The target was the bacterial ribosome hibernation promoting factor.

Target sequence: MQILITFKNVEPSDYLKTYVEEKLERLEKIMAAPGTADVVFQEEKQRKRVDVKLNGKGIEIHASEEGSAWNEAIDLVVDKVKKQLVRTKDKIQDHRPE

Starting antibody Fv, with heavy (HC) and light (LC) chains each numbered sequentially: VH: QVQLVQSGAEVKKPGASVKVSCKASGYTFTSLHMNWVRQATGQGLEWMGWMDPKKGDTGYAQKFQGRVTMTRNTSISTAYMELSSLRSEDTAVYYCARDMEKKEGSGPYVEEVWGQGTTVTVSS VL: QSVLTQPPSVSAAPGQKVTISCSGSSSNIGRHLVYWYQQLPGTAPKLLIYSNNHRASGIPDRFSGSKSGTSATLGITGLQTGDEADYYCGTYDSASGIEFVFGGGTKLTVL

Predicted structure:
Amino acid sequence: MQILITFKNVEPSDYLKTYVEEKLERLEKIMAAPGTADVVFQEEKQRKRVDVKLNGKGIEIHASEEGSAWNEAIDLVVDKVKKQLVRTKDKIQDHRPE
Amino acid sequence: QVQLVQSGAEVKKPGASVKVSCKASGYTFTSLHMNWVRQATGQGLEWMGWMDPKKGDTGYAQKFQGRVTMTRNTSISTAYMELSSLRSEDTAVYYCARDMEKKEGSGPYVEEVWGQGTTVTVSS
Amino acid sequence: QSVLTQPPSVSAAPGQKVTISCSGSSSNIGRHLVYWYQQLPGTAPKLLIYSNNHRASGIPDRFSGSKSGTSATLGITGLQTGDEADYYCGTYDSASGIEFVFGGGTKLTVL
């Protein structure tokens, strides 16, 4: 997966980059096609927010989550993307032309 | 501690089927995909496919499409791989391997867990 | 033949260093994260490197990984006789759907 990561008001972190990249890389096999992801890490005061936009063939998913820790926020947003991706794949697989 | 324990060795004839089991413990079975990988004697590793134990969704390597079925029983935390229409070239060790996850208490490091392997021999 | 090309064998003396190459394409190494696996004789494979250059839990820092373009490299320094094993690179390949692929493997002999 081609992944673009942006840190807004957050010091760049190889740990956070690696953590989210590994989780998103494993979602690409569910897509069954090459994808791209845009990830934004943002901190305001004490709120840690992660935004993910996932794009691929017939797929466009945007999710956002917050947590008190970065790992929590990443886990929540990736799970949200996975759930939406699975629902999208279920709809495509159930479609039958008459 | 995370552990994958596979079923015992099998001897089959050409044209038969084999079903290998992989019992998981030490983590939430439905939280991570299970992979199956095989290795013929003296040969390299060959990925066969993945299975999502939560919904039972699968993706198979093209080479095995139509002959492989990956399933699970969530009540006993067990994954299965069934290979049909066996040939002599299917003689191999079959491994289950869980997708990597952050190792609890180890900071940024991750852990990938493999079963011990199941030898399947196909001979006439 | 694997879409990921590794040398069939490499060898070096104890205390020396080796590199093991993995050559792929834009549909695999060029787009996806690279993993390295060690398989000691008679055992299941073990993850060494994930995310191109990060060591898995318990892997000593004398093991290193790198990726450039469509190629990846495993480096091993301070060779020990216990490093004698088969080594595999692996990554996703998106040329025809999404499949995980392994390199053909490299047998390391420590002389």

Every structure and binding outcome here was predicted by computer, not measured.

## Design 1

The first design paired HC Glu112Asp in CDR-H3 with LC Gly97Ala in CDR-L3. The glutamate had no lasting contact, and the glycine only grazed target Ala32. (Numbered residues without HC or LC belong to the target.)

The pair was predicted to be neutral, so the start remained the parent, the best design so far. Neither new residue engaged the target, and LC Ile98 lost its packing on Lys29 and Ala32 at no apparent cost.

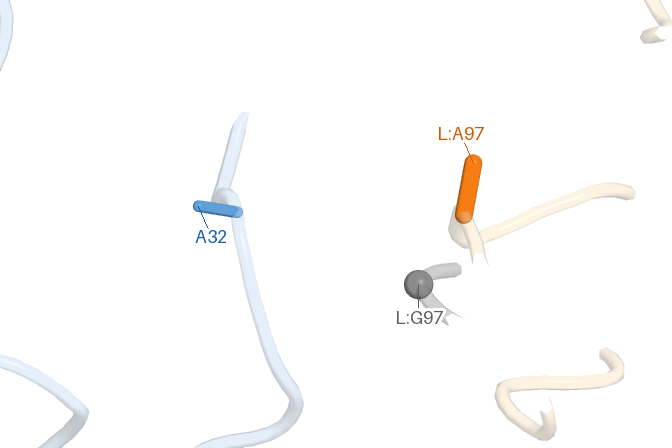
LC Gly97Ala near Ala32, with the old residue gray, the new one orange and the target blue. In every panel, a dashed line is a polar contact in that particular model; some don't hold up in repeat predictions, and the text doesn't count them.

## Design 2

Next came HC Lys55Asp in CDR-H2 and HC Lys102Phe in CDR-H3. The first lysine brushed Val86, and the second lay against Tyr19.

Predicted affinity was much higher, and this became the parent. The phenylalanine packed against Thr18, Tyr19 and Glu22, the aspartate just reached Lys82, and HC Glu104 gained a hydrogen bond to Asn71. An aromatic ring plausibly covered this helical surface better than a flexible lysine, though neither edit was tested alone.

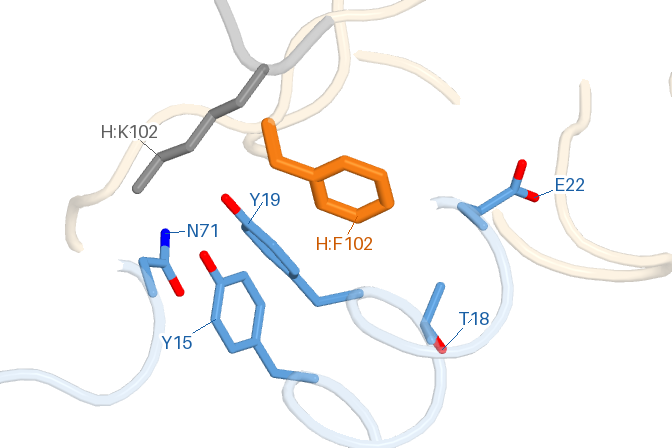
HC Lys102Phe among target Tyr15, Thr18, Tyr19, Glu22 and Asn71.

## Design 3

LC Ser51Ala changed a CDR-L2 serine that hydrogen-bonded to Glu22 through both backbone and side chain.

The edit was computed to be unfavorable and was dropped. Alanine kept the backbone bond and rested against Glu22, but had no hydroxyl to offer the carboxylate, which probably explains the cost. The backbone bond from LC Leu33 to Glu25 also disappeared.

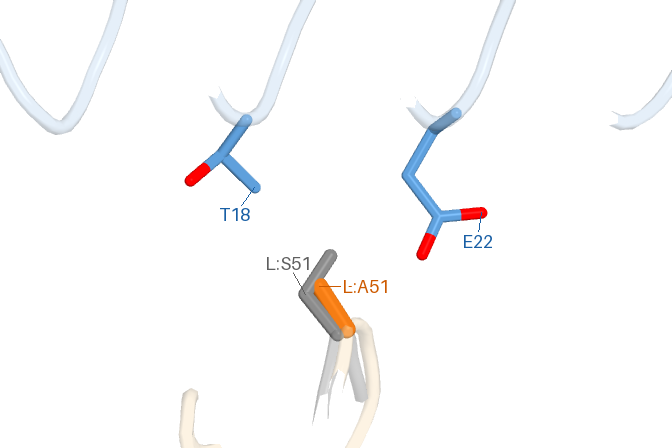
LC Ser51Ala beside target Thr18 and Glu22.

## Design 4

This design combined LC Leu33Gln in CDR-L1 with LC His54Thr in CDR-L2. The leucine lay across Glu21, Glu22 and Glu25, its backbone bonded to Glu25. The histidine hydrogen-bonded to Asp14 and Thr18.

Together they were predicted to be severely damaging, and the parent stayed. No reliable binding arrangement emerged, so there were no new contacts to interpret. Losing the leucine's nonpolar packing, the histidine's reach, or both could have been responsible.

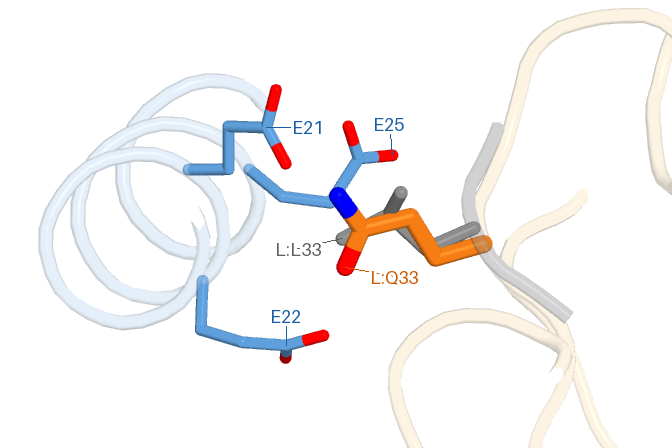
LC Leu33Gln with target Glu21, Glu22 and Glu25.

## Design 5

LC Tyr50Arg replaced a framework tyrosine that rested on Thr18 and Glu22.

Predicted affinity was lower, and the tyrosine was retained. Arginine formed a salt bridge with Glu22, but HC Asp99 lost its own with Arg26, and both HC Asp99 and HC Met100 stopped packing there. The new charge pair seems to have come at the expense of an established network next door.

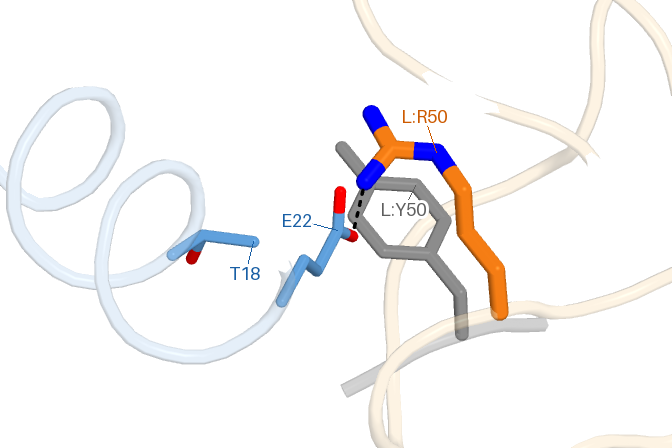
LC Tyr50Arg near target Thr18 and Glu22.

## Design 6

LC Leu33Tyr changed only the CDR-L1 leucine that spanned Glu21, Glu22 and Glu25.

It was predicted to be strongly deleterious and went no further. The antibody could not be placed on the target with confidence. Glutamates have nonpolar stems that a leucine can lie against, and a larger, rigid ring may not have fitted among them.

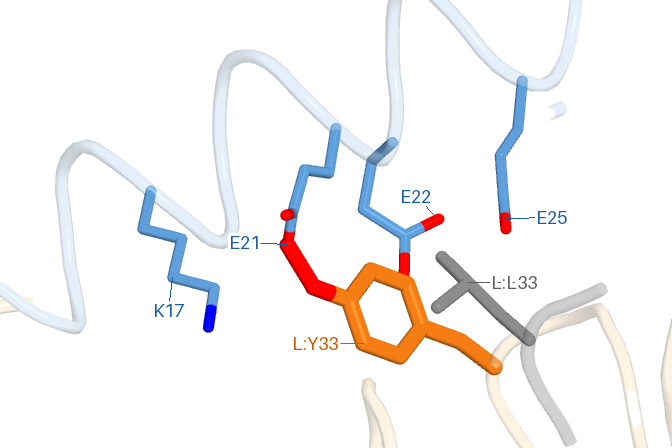
LC Leu33Tyr with target Lys17, Glu21, Glu22 and Glu25.

## Design 7

Further along CDR-L1, LC Tyr35Leu replaced a residue that both packed against Glu22 and hydrogen-bonded to it.

Predicted affinity was far lower, leaving the parent in place. Leucine made no stable contact, and LC Ile98 came away from Ala32 and Ala33. The site apparently needed the tyrosine's length and hydroxyl to engage Glu22.

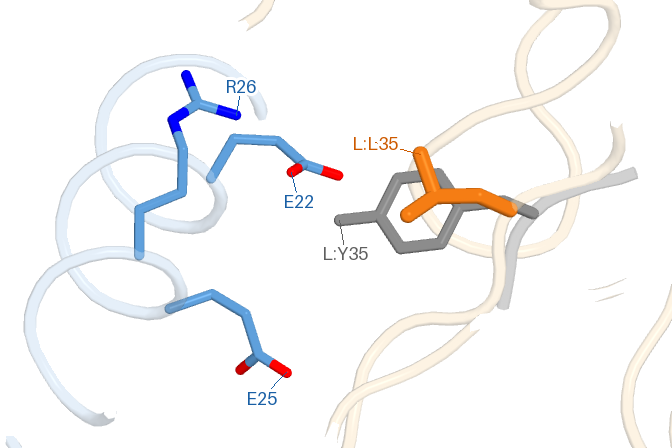
LC Tyr35Leu near target Glu22, Glu25 and Arg26.

## Design 8

HC Tyr109Leu came with LC Ser51Glu. The CDR-H3 tyrosine leaned on Tyr15, while the serine hydrogen-bonded to Glu22.

The combination was computed to be highly unfavorable and was discarded. It gave no trustworthy model of the complex. A larger, negative side chain beside Glu22 would be expected to crowd and repel it, but losing the aromatic contact with Tyr15 may also have mattered.

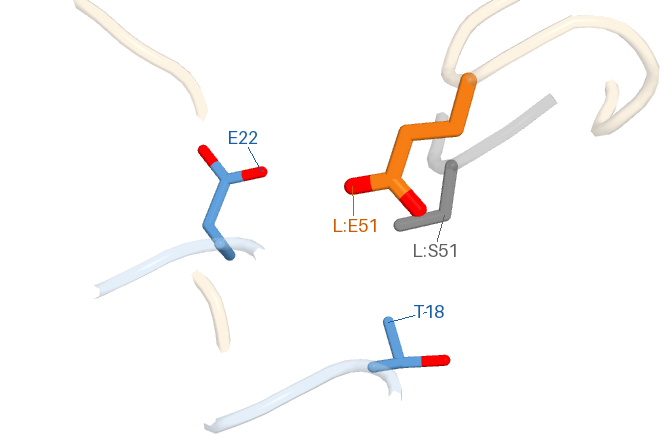
LC Ser51Glu with target Thr18 and Glu22.

## Design 9

LC Arg31Asn altered a CDR-L1 arginine that formed a salt bridge with Glu28, touched Pro34 and hydrogen-bonded to the backbone of Gly35. Its own backbone bonded to that of Met1.

The edit was predicted to be tolerated, without displacing the parent. Of those contacts, asparagine kept only the backbone bond. The arginine's side chain therefore probably added little, however busy it looked.

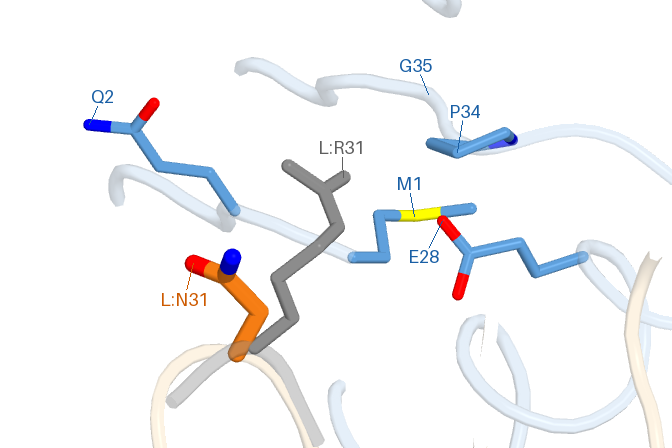
LC Arg31Asn among target Met1, Gln2, Glu28, Pro34 and Gly35.

## Design 10

In CDR-H2, HC Asp52Lys swapped out an aspartate that made a salt bridge with Lys82.

The swap was predicted to be very damaging, so the aspartate stayed. The variant had no dependable bound structure, but the likely explanation is that an attraction to Lys82 became a repulsion between two lysines.

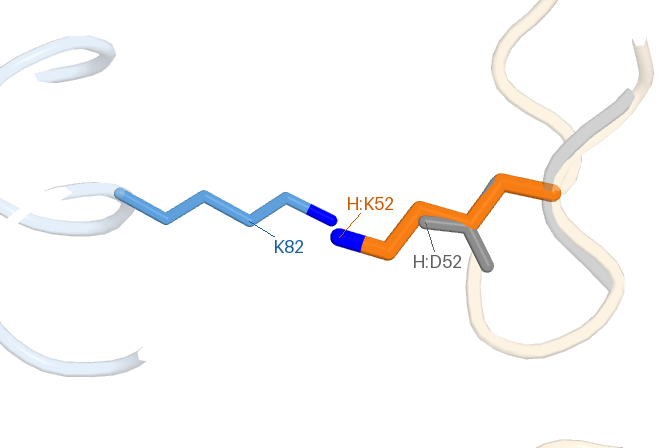
HC Asp52Lys near target Lys82, with the variant overlaid on the parent's pose.

## Design 11

In the same loop, HC Asp57Leu replaced an aspartate with no consistent target contact.

This was predicted to be beneficial, and the design became the parent. Leucine reached Ile30, which HC Trp50 also touched. Extending that hydrophobic patch apparently outweighed the hydrogen bonds lost elsewhere, from HC Glu104 to Asn71 and from LC Arg31 to Gly35.

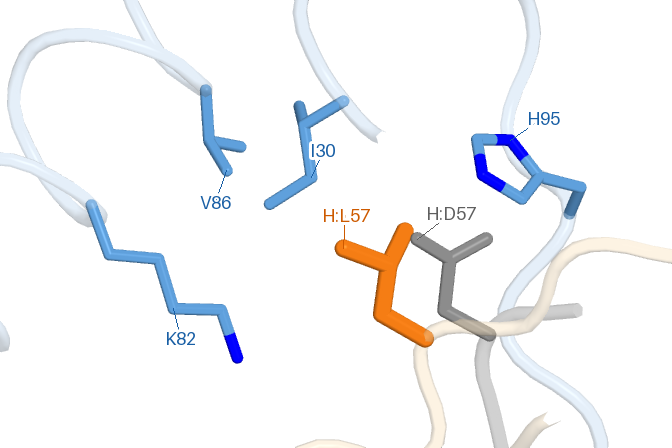
HC Asp57Leu with target Ile30, Lys82, Val86 and His95.

## Design 12

HC Leu32Asp in CDR-H1 was joined by HC Trp50Glu in CDR-H2. The leucine skimmed Lys23, and the tryptophan covered Lys29 and Ile30.

The pair was computed to be unfavorable and was set aside. The aspartate made no lasting contact. The glutamate formed a salt bridge with Lys29 but gave up Ile30, and LC Tyr92 lost its packing on Lys29. A charge pair may have been a poor substitute for the broad ring, although the two edits' effects could not be separated.

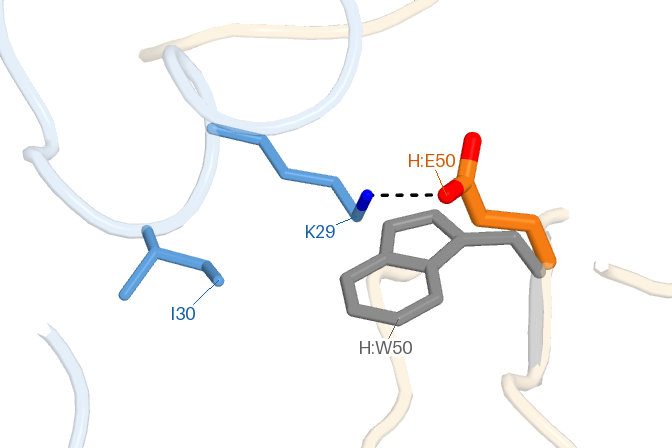
HC Trp50Glu beside target Lys29 and Ile30.

## Design 13

LC His54Lys changed the CDR-L2 histidine, which in this parent hydrogen-bonded to Asp14 and lay against Asp14 and Thr18.

Predicted affinity was essentially unchanged, and the histidine was kept. Lysine traded those contacts for a salt bridge with Asp14, apparently an even exchange.

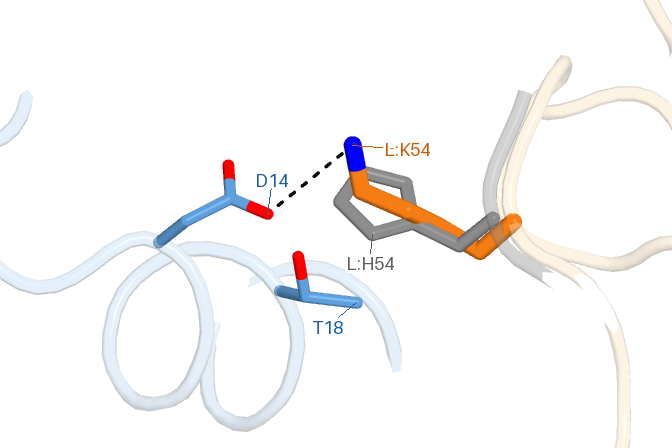
LC His54Lys near target Asp14 and Thr18.

## Design 14

Here HC Asp52Met accompanied LC Ile98Thr. The aspartate paired with Lys82, and the CDR-L3 isoleucine nestled against Glu28, Lys29 and Ala33.

These edits were predicted to be deleterious together, and neither was kept. Methionine only grazed Lys82, while threonine packed against Lys29 alone. The missing salt bridge and the smaller nonpolar surface could each have contributed.

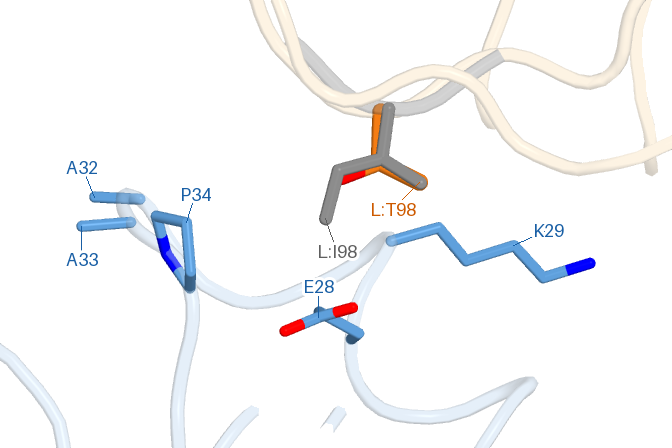
LC Ile98Thr among target Glu28, Lys29, Ala32, Ala33 and Pro34.

## Design 15

LC Ser51Lys put a long, positive side chain in place of the serine hydrogen-bonded to Glu22.

Predicted affinity was much lower, and the parent stood. Lysine formed salt bridges with Asp14 and Glu21 and a hydrogen bond to Thr18. However, it lost the bonds to Glu22 and approached the positive Lys17, while LC Leu33 came off Glu21. Taken with the alanine and glutamate variants, this suggested a site suited to a small hydrogen-bond donor.

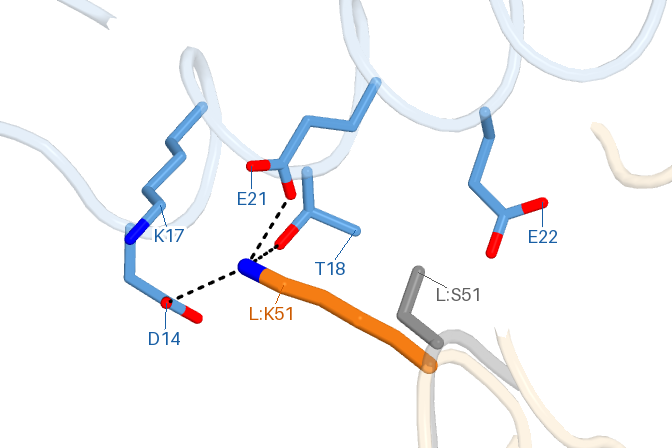
LC Ser51Lys among target Asp14, Lys17, Thr18, Glu21 and Glu22.

## Design 16

In CDR-H1, HC His33Glu replaced a histidine that made only glancing contact with Lys29.

The edit was predicted to be advantageous and was carried forward in a new parent. Glutamate formed a salt bridge with Lys29 and packed against Arg26, which also gained a hydrogen bond from LC Tyr35. A negative charge likely complemented these neighboring basic residues better than a mostly neutral histidine.

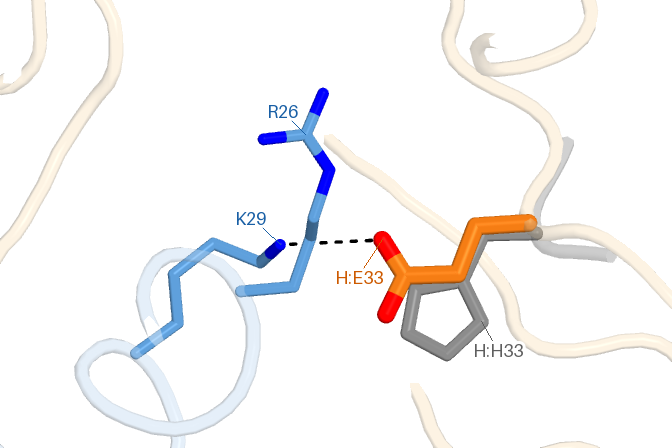
HC His33Glu beside target Arg26 and Lys29.

## Design 17

HC Glu33Arg was combined with HC Trp50Gln. The glutamate engaged Arg26 and Lys29, and the tryptophan lay over Lys29 and Ile30.

This design was computed to be strongly unfavorable and was not retained. Arginine still packed against Arg26, but lost the salt bridge and sat close to the positive Lys82. Glutamine merely brushed Arg26 and Lys29. Charge repulsion and lost hydrophobic packing were both plausible causes, and new backbone bonds to Lys29 from HC Tyr60 and LC Ile98 did not compensate.

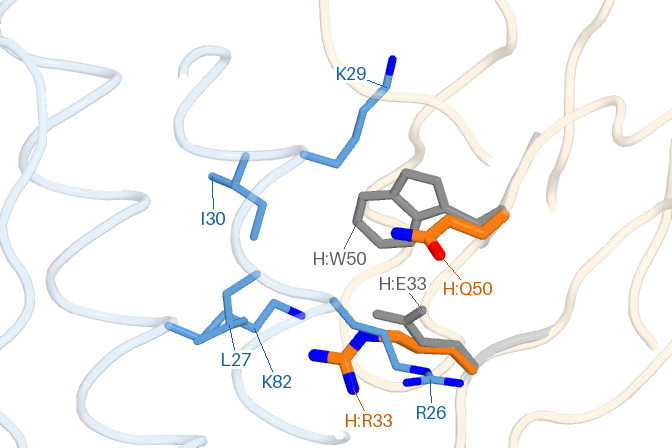
HC Glu33Arg and HC Trp50Gln with target Arg26, Leu27, Lys29, Ile30 and Lys82.

## Design 18

LC Arg31Ser shortened the CDR-L1 arginine, which now touched Pro34 and shared a backbone hydrogen bond with Met1.

The edit was predicted to be neutral, so the parent was unchanged. Serine lost Pro34 but, like asparagine, preserved the bond to Met1. A backbone contact needs no particular side chain, which probably explains the tolerance.

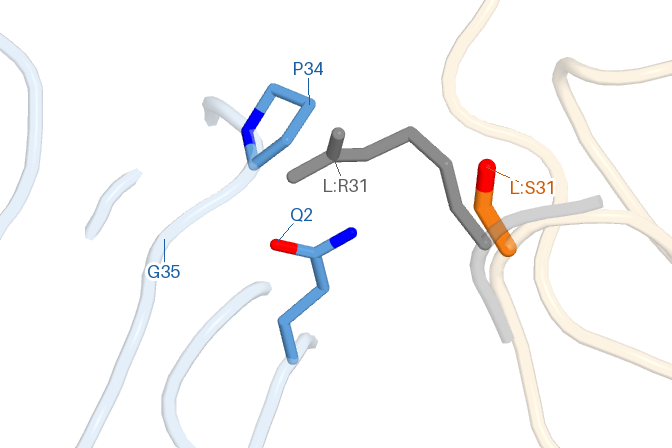
LC Arg31Ser near target Gln2, Pro34 and Gly35.

## What the predictions favored

Design 16 was the best overall, carrying HC His33Glu, HC Lys55Asp, HC Asp57Leu and HC Lys102Phe. Its predicted affinity was far higher than the start's, and its interface was modelled with confidence.

Final sequence: VH: QVQLVQSGAEVKKPGASVKVSCKASGYTFTSLEMNWVRQATGQGLEWMGWMDPKDGLTGYAQKFQGRVTMTRNTSISTAYMELSSLRSEDTAVYYCARDMEFKEGSGPYVEEVWGQGTTVTVSS VL: QSVLTQPPSVSAAPGQKVTISCSGSSSNIGRHLVYWYQQLPGTAPKLLIYSNNHRASGIPDRFSGSKSGTSATLGITGLQTGDEADYYCGTYDSASGIEFVFGGGTKLTVL

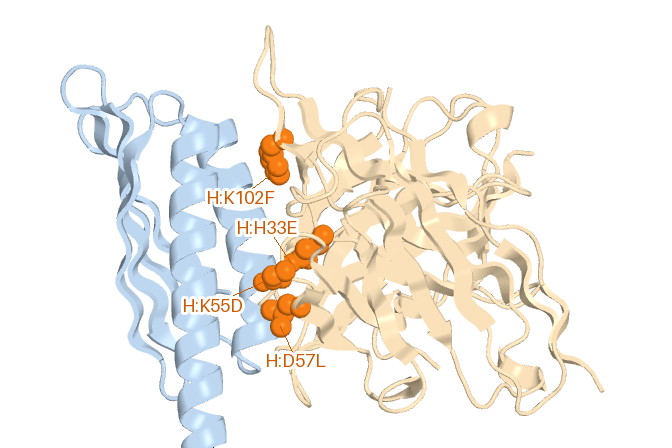
The final complex, with the target pale blue, the binder pale orange and side chains differing from the start as orange spheres.

The predictions favored acidic side chains facing the target's basic ones: HC Glu33 at Lys29, HC Asp99 at Arg26, and HC Asp52 at Lys82, joined there by HC Asp55 in the final model. They also favored hydrophobic cover, with HC Leu57 on Ile30 and, judging from paired edits, HC Trp50 beside it, HC Phe102 around Tyr19 and LC Ile98 near Lys29.

Around the acidic Glu22, fit and hydrogen bonding appeared to matter more than opposite charge. The preferred residues were a compact, nonpolar LC Leu33, tyrosines at LC positions 35 and 50, and a small hydroxyl-bearing LC Ser51. LC position 31 was permissive, and LC position 54 accepted lysine.

The predictions argued against positive charge near Lys82, extra bulk at LC positions 33 and 51, and trading a well-fitted contact at Glu22 for a new salt bridge.